The target was ribosomal-protein-serine N-acetyltransferase from Staphylococcus.

Target sequence: MIAYTKVLIKYVFEEFDINRVEIQMSTRNPKSRAIPERLGFTQEGVLRSNERLRGEFSDSYVYSLLRDEYEAVKEE

Starting antibody Fv, numbered sequentially along its heavy (H:) and light (L:) chains: VH: QVQLVQSGAEVKKPGSSVKVSCKASGYTFTDYSIHWVRQAPGQGLEWIGVIVPIVSLIAYNQKFKGRATITADKSTSTAYMELSSLRSEDTAVYYCARGGPGFLDGFADWDVWGQGTLVTVSS VL: QIQLTQSPSSLSASVGDRVTITCSASSSKYGIYWYQQKPGKAPKAWIYKNSNLYSGVPSRFSGSGSGTDYTLTISSLQPEDFATYYCQQEGSVAGTFGGGTKVEIK

Structure prediction before any mutation:
């Protein structure tokens, strides 16, 4: 999943005129935070009661990555 | 049968917001991307942004920075696009389209489109 | 800026004519996709990866080209082929589409 997401982020920044990419995920799956955190995303907050998962509302983390942050690390 | 069914047409005043829904059926929602595109009267197609539900990745065309919000509800297999601070030039048919399963090689492979949602912005 | 240039922007032809539409891409890295759109309808996926027809597309349609120059050809134009055709290149700026080619039947 991380390798897939890394290729997707590179594709989106290099082929599209965008400044910002977001990743959102349920707080009930904390292991998923590894993806944006390893990829250098910044946690911007938590959206309360943001999605229904199996009949139960859950909060979502919001992570973002900016173009200048992507450019600073892409040489690796 | 694979389908994307969009919400109905809307008439809006300048300065307001519109939220268009796109309900997917006939496939595993999280295995594909959903793109949003619009077409003003007599004009070509313009990309608004994408959501990739499996990782909840979202990206927008810079032209719509700050005005477009794309979300998805995995429990209902529905994607949403909200456009705020509407202007008359936002009058268009808005489409959702499914992007291909081989994301690396299939990003432009939009094999299934919604029927379109006409949004008219007038005072 | 990466752009797709379609030519011509419109054309008129008779039933039975051979019609060729061109799409010039700014990059040779990715394939070209073609969509057909009829008035009042959503675009339909028509040709993928330069030359492959989607299911249900009539065999009179073909796609060709490589590098930066691509064509969509209709070998014998039929009344139901009246539409606008758009090209798109995967990996182009923001999923950018060509400006479209409107095909009108005389």
């Amino acid at each position: 999943m991380i390798a897939y997401t890394k290729v997707l982020i590179k594709y989106v920044f290099e082929e599209f005129d965008i400044n910002r990419v977001e990743i959102q995920m349920s707080t009930r799956n904390p292991k998923s935070r590894a993806i944006p955190e390893r990829l250098g995303f910044t946690q911007e907050g938590v959206l309360r009661s943001n999605e229904r998962l199996r009949g139960e509302f859950s909060d979502s983390y919001v992570y973002s990555l900016l173009r200048d942050e992507y450019e600073a690390v892409k040489e690796e | 049968q694979v389908q994307l069914v969009q919400s109905g047409a809307e008439v809006k005043k300048p300065g307001s917001s519109v939220k268009v829904s796109c309900k997917a059926s006939g496939y595993t929602f999280t295995d594909y991307s959903i793109h949003w595109v619009r077409q003003a009267p007599g004009q070509g197609l313009e990309w608004i942004g994408v959501i990739v539900p499996i990782v909840s990745l979202i990206a927008y065309n810079q032209k719509f920075k700050g005005r477009a919000t794309i979300t998805a509800d995995k429990s209902t297999s529905t994607a949403y696009m909200e456009l705020s601070s509407l202007r008359s030039e936002d009058t268009a048919v808005y489409y959702c389209a499914r992007g291909g399963p081989g994301f690396l090689d299939g990003f432009a492979d939009w094999d299934v489109w919604g029927q379109g949602t006409l949004v008219t912005v007038s005072s | 800026q990466i752009q797709l240039t379609q030519s011509p922007s419109s054309l008129s032809a008779s039933v039975g004519d051979r019609v060729t539409i061109t799409c010039s891409a700014s990059s040779s890295k990715y394939g070209i996709y073609w969509y057909q759109q009829k008035p009042g309808k959503a675009p339909k996926a028509w040709i993928y990866k330069n030359s492959n027809l989607y299911s249900g597309v009539p065999s009179r349609f073909s796609g060709s080209g490589s590098g930066t120059d691509y064509t969509l050809t209709i070998s014998s134009l039929q009344p139901e082929d009246f539409a606008t055709y758009y090209c798109q290149q995967e990996g182009s700026v923001a999923g950018t589409f060509g400006g479209g080619t409107k095909v009108e039947i005389k």

All structures and binding effects here came from computation, not measurement.

## Step 1: H:58, L:30, L:91

Following I to V at position H:58, Y to W at L:30 and G to S at L:91, the binder was predicted to bind less tightly. Originally, H:I58 had a backbone hydrogen bond with target E22 and lay against Q24, L:Y30 touched target E15, and the L:G91 backbone bonded to target Y11. The variant could not be placed reliably, leaving the cause unclear. The start remained the working design.

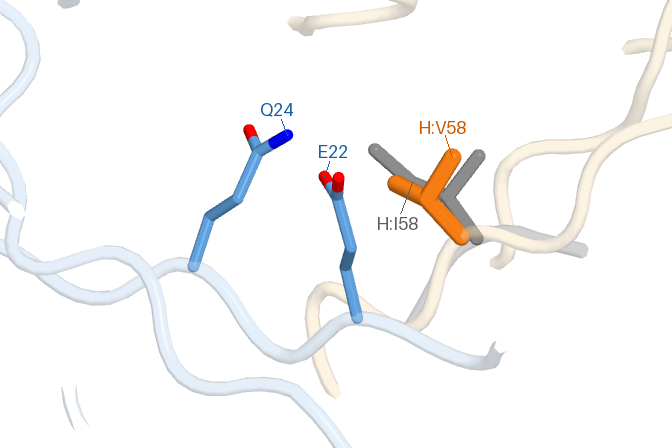
I to V at H:58, with the old side chain gray, the new one orange, and target E22 and Q24 blue. These views use one predicted model apiece and draw its polar contacts as dashes; the text counts only contacts that most of the models share.

## Step 2: H:107, L:90

Introduced into the working design, F to M at position H:107 and E to V at L:90 left predicted binding about level. H:107 still met target Y11 but traded F16 for V12, while L:90 stayed peripheral. L:V93 gained target D17 and L:A94 lost F16, so the shifts may have cancelled. Neither change was kept.

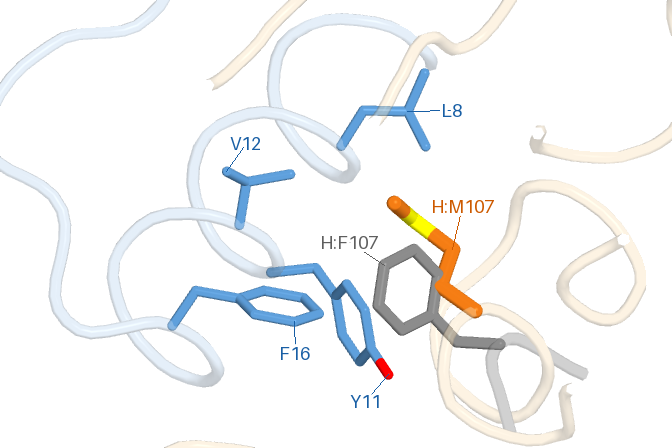
F to M at H:107, with target L8, Y11, V12 and F16.

## Step 3: L:90, L:94

According to the prediction, E to L at position L:90 and A to L at L:94 made the binder no better or worse at holding the target. L:A94 had rested on target F16, which both leucines merely grazed. The added hydrophobic bulk apparently found little to cover, and it was not retained.

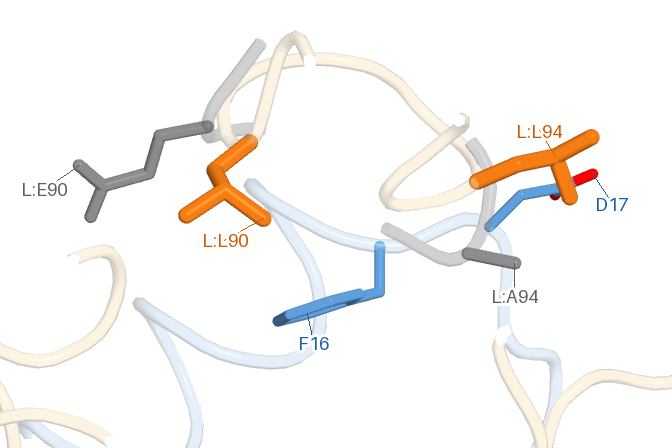
A to L at L:94 and E to L at L:90 near target F16 and D17, with the old binder overlaid on the new pose.

## Step 4: H:56, H:101, L:95

After S to G at position H:56, P to A at H:101 and G to L at L:95, the binder was expected to bind more tightly. H:G56 lost serine's extra hydrogen bond to target Q24 but kept the one between backbones. H:A101 gained a backbone bond to target Y4, perhaps because removing proline's ring freed the loop. L:L95 had no stable contact in this model. No change could be credited alone, and all three entered the working design.

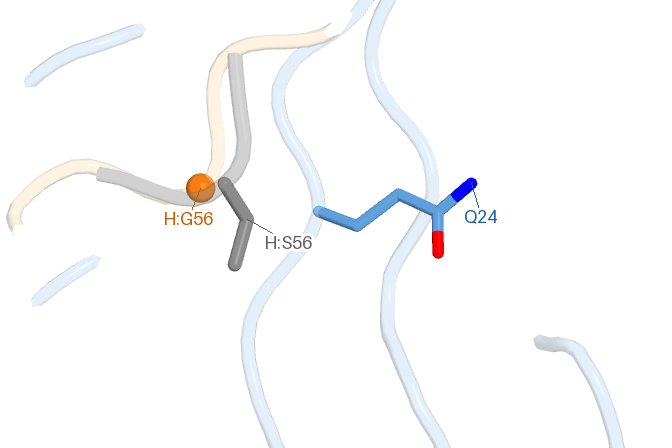
S to G at H:56, beside target Q24.

## Step 5: H:54, H:55, H:58

Together, I to K at position H:54, V to F at H:55 and I to H at H:58 produced a large loss in predicted binding. H:I54 and H:V55 had covered target M1 and Y4, while H:I58 lay along the target strand. Charge and bulk may have suited these snug contacts poorly, but no dependable structure emerged to show it. The changes were dropped.

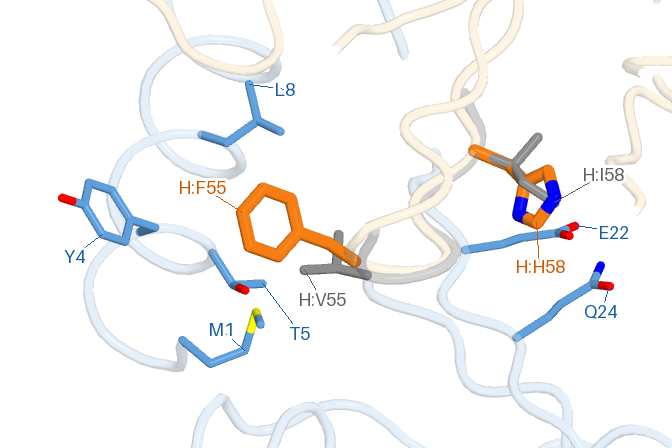
V to F at H:55 and I to H at H:58, with target M1, Y4, E22 and Q24.

## Step 6: H:101, H:110

In the prediction, A to P at position H:101 and W to L at H:110 made the binder far worse at holding the target. Its placement was uncertain. Restoring proline may have cost the bond to target Y4, and H:W110, though without steady target contact, may have supported the loop. Neither change was kept.

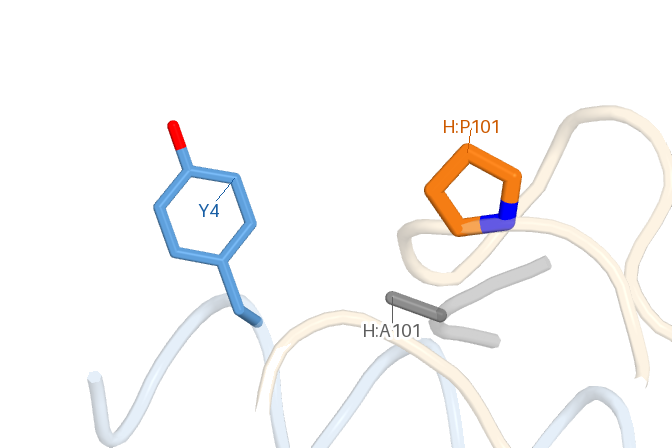
A to P at H:101, beside target Y4.

## Step 7: L:93, L:94

Following V to G at position L:93 and A to G at L:94, the binder was predicted to bind more tightly. The old residues had brushed or rested on target F16, whereas both glycines bonded, backbone to backbone, with target E15. L:Y30 and L:E90 also settled against target Y11. Glycine's flexibility plausibly let the loop approach the end of the helix. Both changes joined the working design.

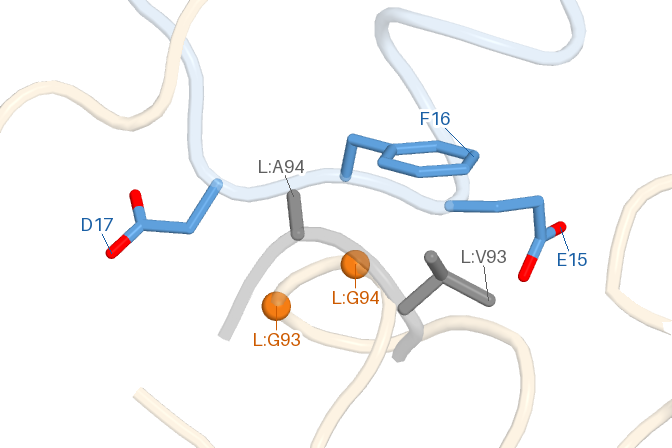
V to G at L:93 and A to G at L:94 near target E15, F16 and D17, with the old binder overlaid on the new pose.

## Step 8: H:56, L:94

Introduced next, G to Y at position H:56 and G to N at L:94 produced a loss in computed binding. H:Y56 kept its backbone bond and leaned on target Q24, while H:I58 lost its packing there. L:N94 bonded to target D17 instead of E15, and L:L95 lost its hold on F16. The larger side chains seemingly displaced useful contacts, and both were discarded.

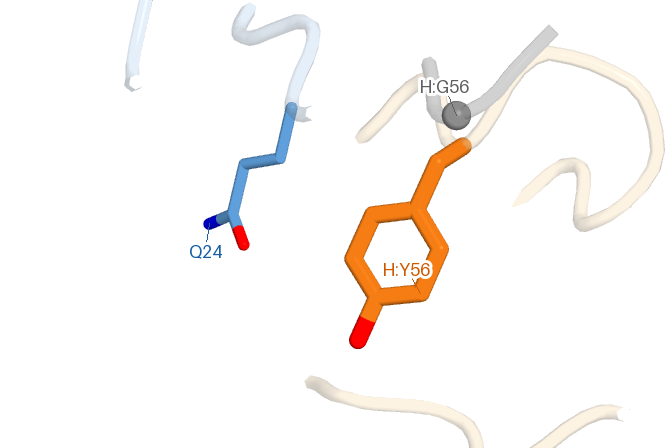
G to Y at H:56, beside target Q24.

## Step 9: H:54, H:105

According to the prediction, I to L at position H:54 and D to E at H:105 made the binder better at holding the target. H:L54 still covered target M1 and Y4, and H:105 still lacked steady contact, so direct contacts did not explain the gain. Elsewhere, H:F107 gained a backbone bond to target Y11 and L:E90 reached F16, while L:Y30, L:G93 and L:G94 lost hydrogen bonds to target E15. Both changes were carried forward.

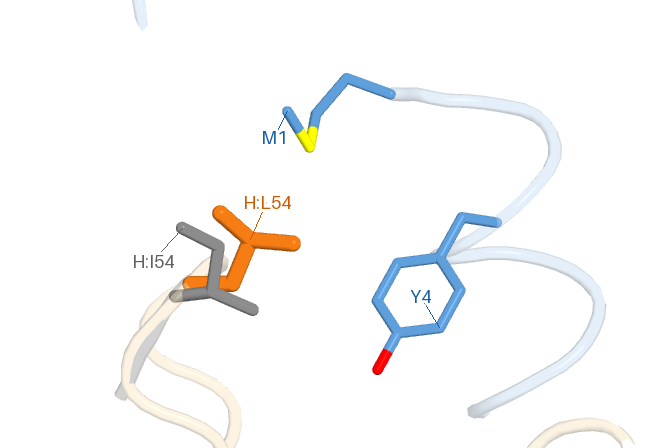
I to L at H:54, with target M1 and Y4.

## Step 10: H:102, L:90

With G to F at position H:102 and E to P at L:90, the binder was expected to bind less tightly. H:F102 reached target Y4, but L:P90 gave up glutamate's hydrogen bond to target Y11 and its packing against Y11 and F16. That loss probably outweighed the new aromatic contact, and the working design stood.

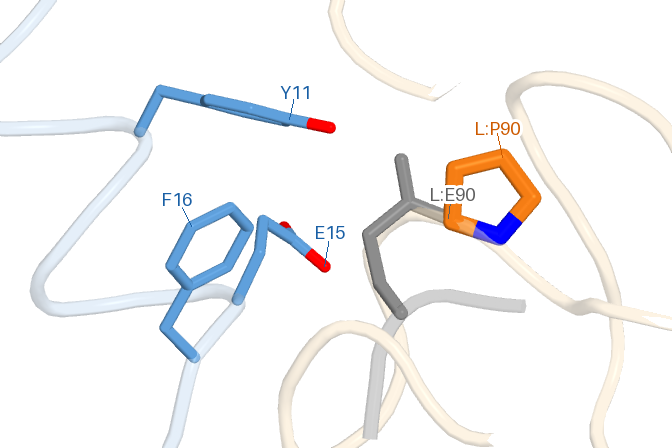
E to P at L:90, with target Y11, E15 and F16.

## Step 11: H:57, H:58

In the working design, L to W at position H:57 and I to K at H:58 produced a large drop in predicted binding. H:L57 had fitted against target L8 and V21, beside H:I58's backbone pairing with E22. Tryptophan may have been too bulky, or lysine too polar, but there was no trustworthy pose to inspect. Both were rejected.

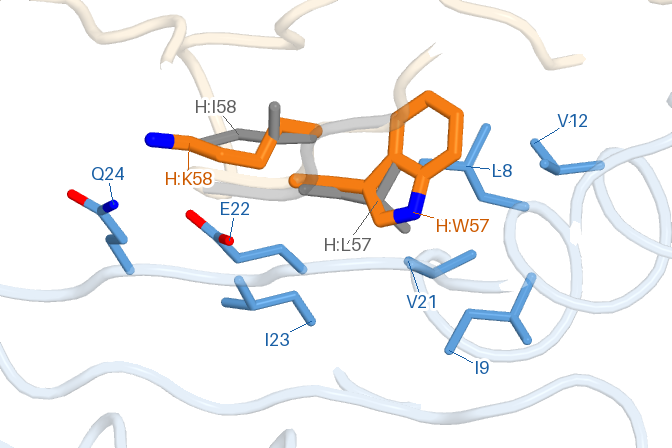
L to W at H:57 and I to K at H:58, with target L8, V21, E22 and Q24.

## Step 12: H:59, L:92

As modelled, A to Y at position H:59 and S to R at L:92 made the binder much worse at holding the target. Both positions had been marginal. Now H:Y59 pressed against target V12, F16, I18 and V21, and L:R92 engaged D17. However, H:W47 lost target F16, H:F107 its bond to Y11, and L:Y30 its contact with E15. The newcomers may have crowded out established contacts, and neither stayed.

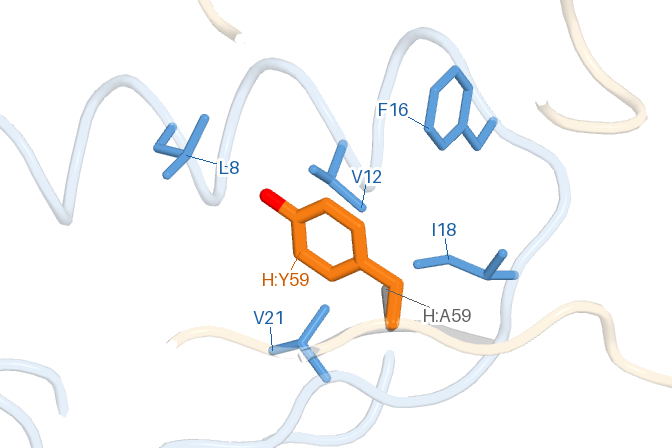
A to Y at H:59, with target V12, F16, I18 and V21.

## Step 13: H:57, H:106

Following L to I at position H:57 and G to N at H:106, the binder was predicted to bind far less tightly. H:I57 kept target L8 but exchanged V21 for I23, while H:106 still only skimmed Y11. L:E90 lost its packing against target Y11, and H:D73 came near the likewise negative target E51, suggesting an unfavorable shift of the binder. The changes were dropped.

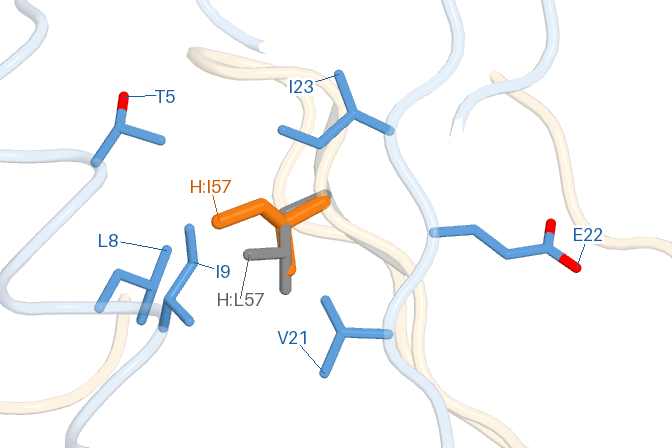
L to I at H:57, with target L8, V21 and I23.

## Step 14: H:103, H:107, L:90

Introduced together, F to D at position H:103, F to L at H:107 and E to P at L:90 produced a loss in modelled binding. H:D103 left target V7, and the smaller H:L107 retained target Y11 and F16 but missed L8 and V12. L:P90 again lost Y11 and F16. Thinner coverage of the hydrophobic helix face was a likely cause, and none was kept.

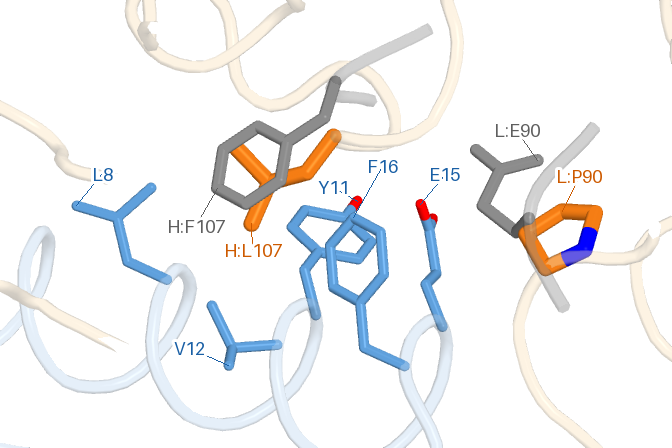
F to L at H:107 and E to P at L:90, with target L8, Y11, V12 and F16.

## Step 15: L:90, L:92

According to the prediction, E to D at position L:90 and S to Y at L:92 made the binder worse at holding the target. L:Y92 gained packing against target D17, but L:D90 scarcely reached Y11, and L:Y30 lost that residue. Aspartate kept the charge yet seemed too short for glutamate's hydrogen bond. The working design stood.

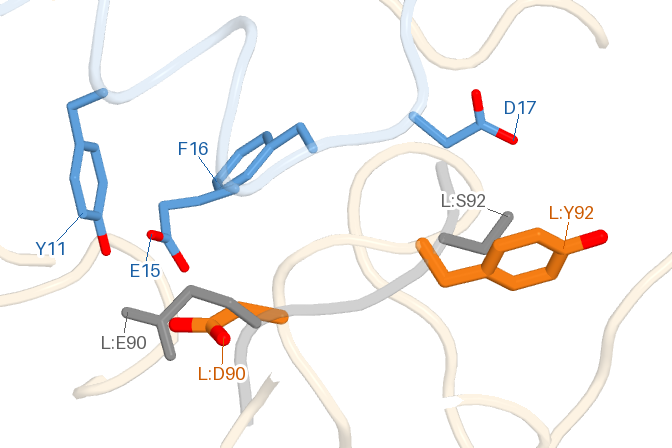
E to D at L:90 and S to Y at L:92, with target Y11, F16 and D17.

## Step 16: H:56, L:93

After G to S at both H:56 and L:93, the binder was expected to bind less tightly. H:S56 kept the backbone bond to target Q24, but L:S93 lost glycine's faint contacts, and L:E90 stopped packing against target Y11. Reduced flexibility may have altered the fit. Neither serine was adopted.

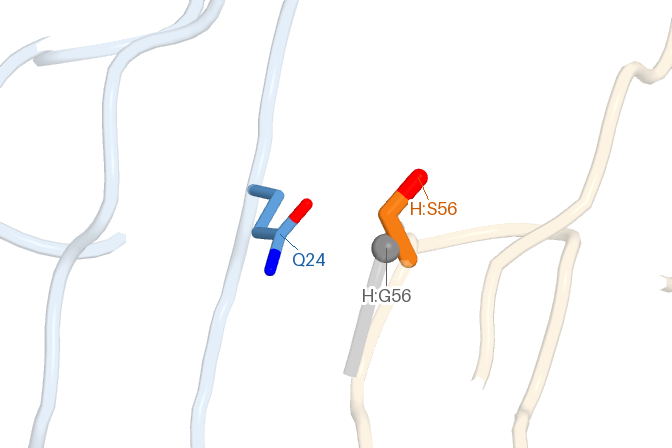
G to S at H:56, beside target Q24.

## What the target wanted

The best design came from step 9 and also carried the changes of steps 4 and 7. Its predicted binding was far better than the start's.

Final sequence: VH: QVQLVQSGAEVKKPGSSVKVSCKASGYTFTDYSIHWVRQAPGQGLEWIGVIVPLVGLIAYNQKFKGRATITADKSTSTAYMELSSLRSEDTAVYYCARGGAGFLEGFADWDVWGQGTLVTVSS VL: QIQLTQSPSSLSASVGDRVTITCSASSSKYGIYWYQQKPGKAPKAWIYKNSNLYSGVPSRFSGSGSGTDYTLTISSLQPEDFATYYCQQEGSGGLTFGGGTKVEIK

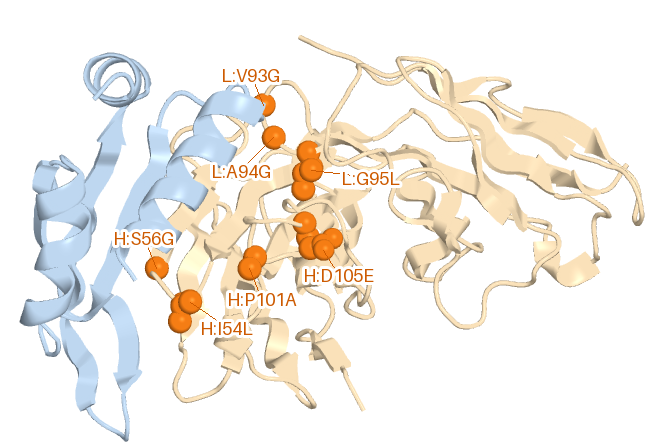
The final complex, with the target pale blue, the binder pale orange and side chains that differ from the start as orange spheres.

The predictions favored hydrophobic cover over the target's helix and neighboring residues: H:F107 on L8, Y11, V12 and F16, H:F103 on V7, H:L57 on L8 and V21, and H:W47 on F16 and I18. Aliphatic H:L54 and H:V55 covered target M1 and Y4. Backbone bonds tied H:G56 and H:I58 to the target strand and H:A101 to target Y4, while the long L:E90 reached target Y11.

The favored designs had small residues at H:56, H:59, H:101, L:93 and L:94. The predictions argued against replacing H:L57 or H:I58, and against shortening L:E90 or making it proline once it engaged the target, although every such change was tested alongside others. New contacts from bulky side chains brought no predicted benefit when established ones were lost.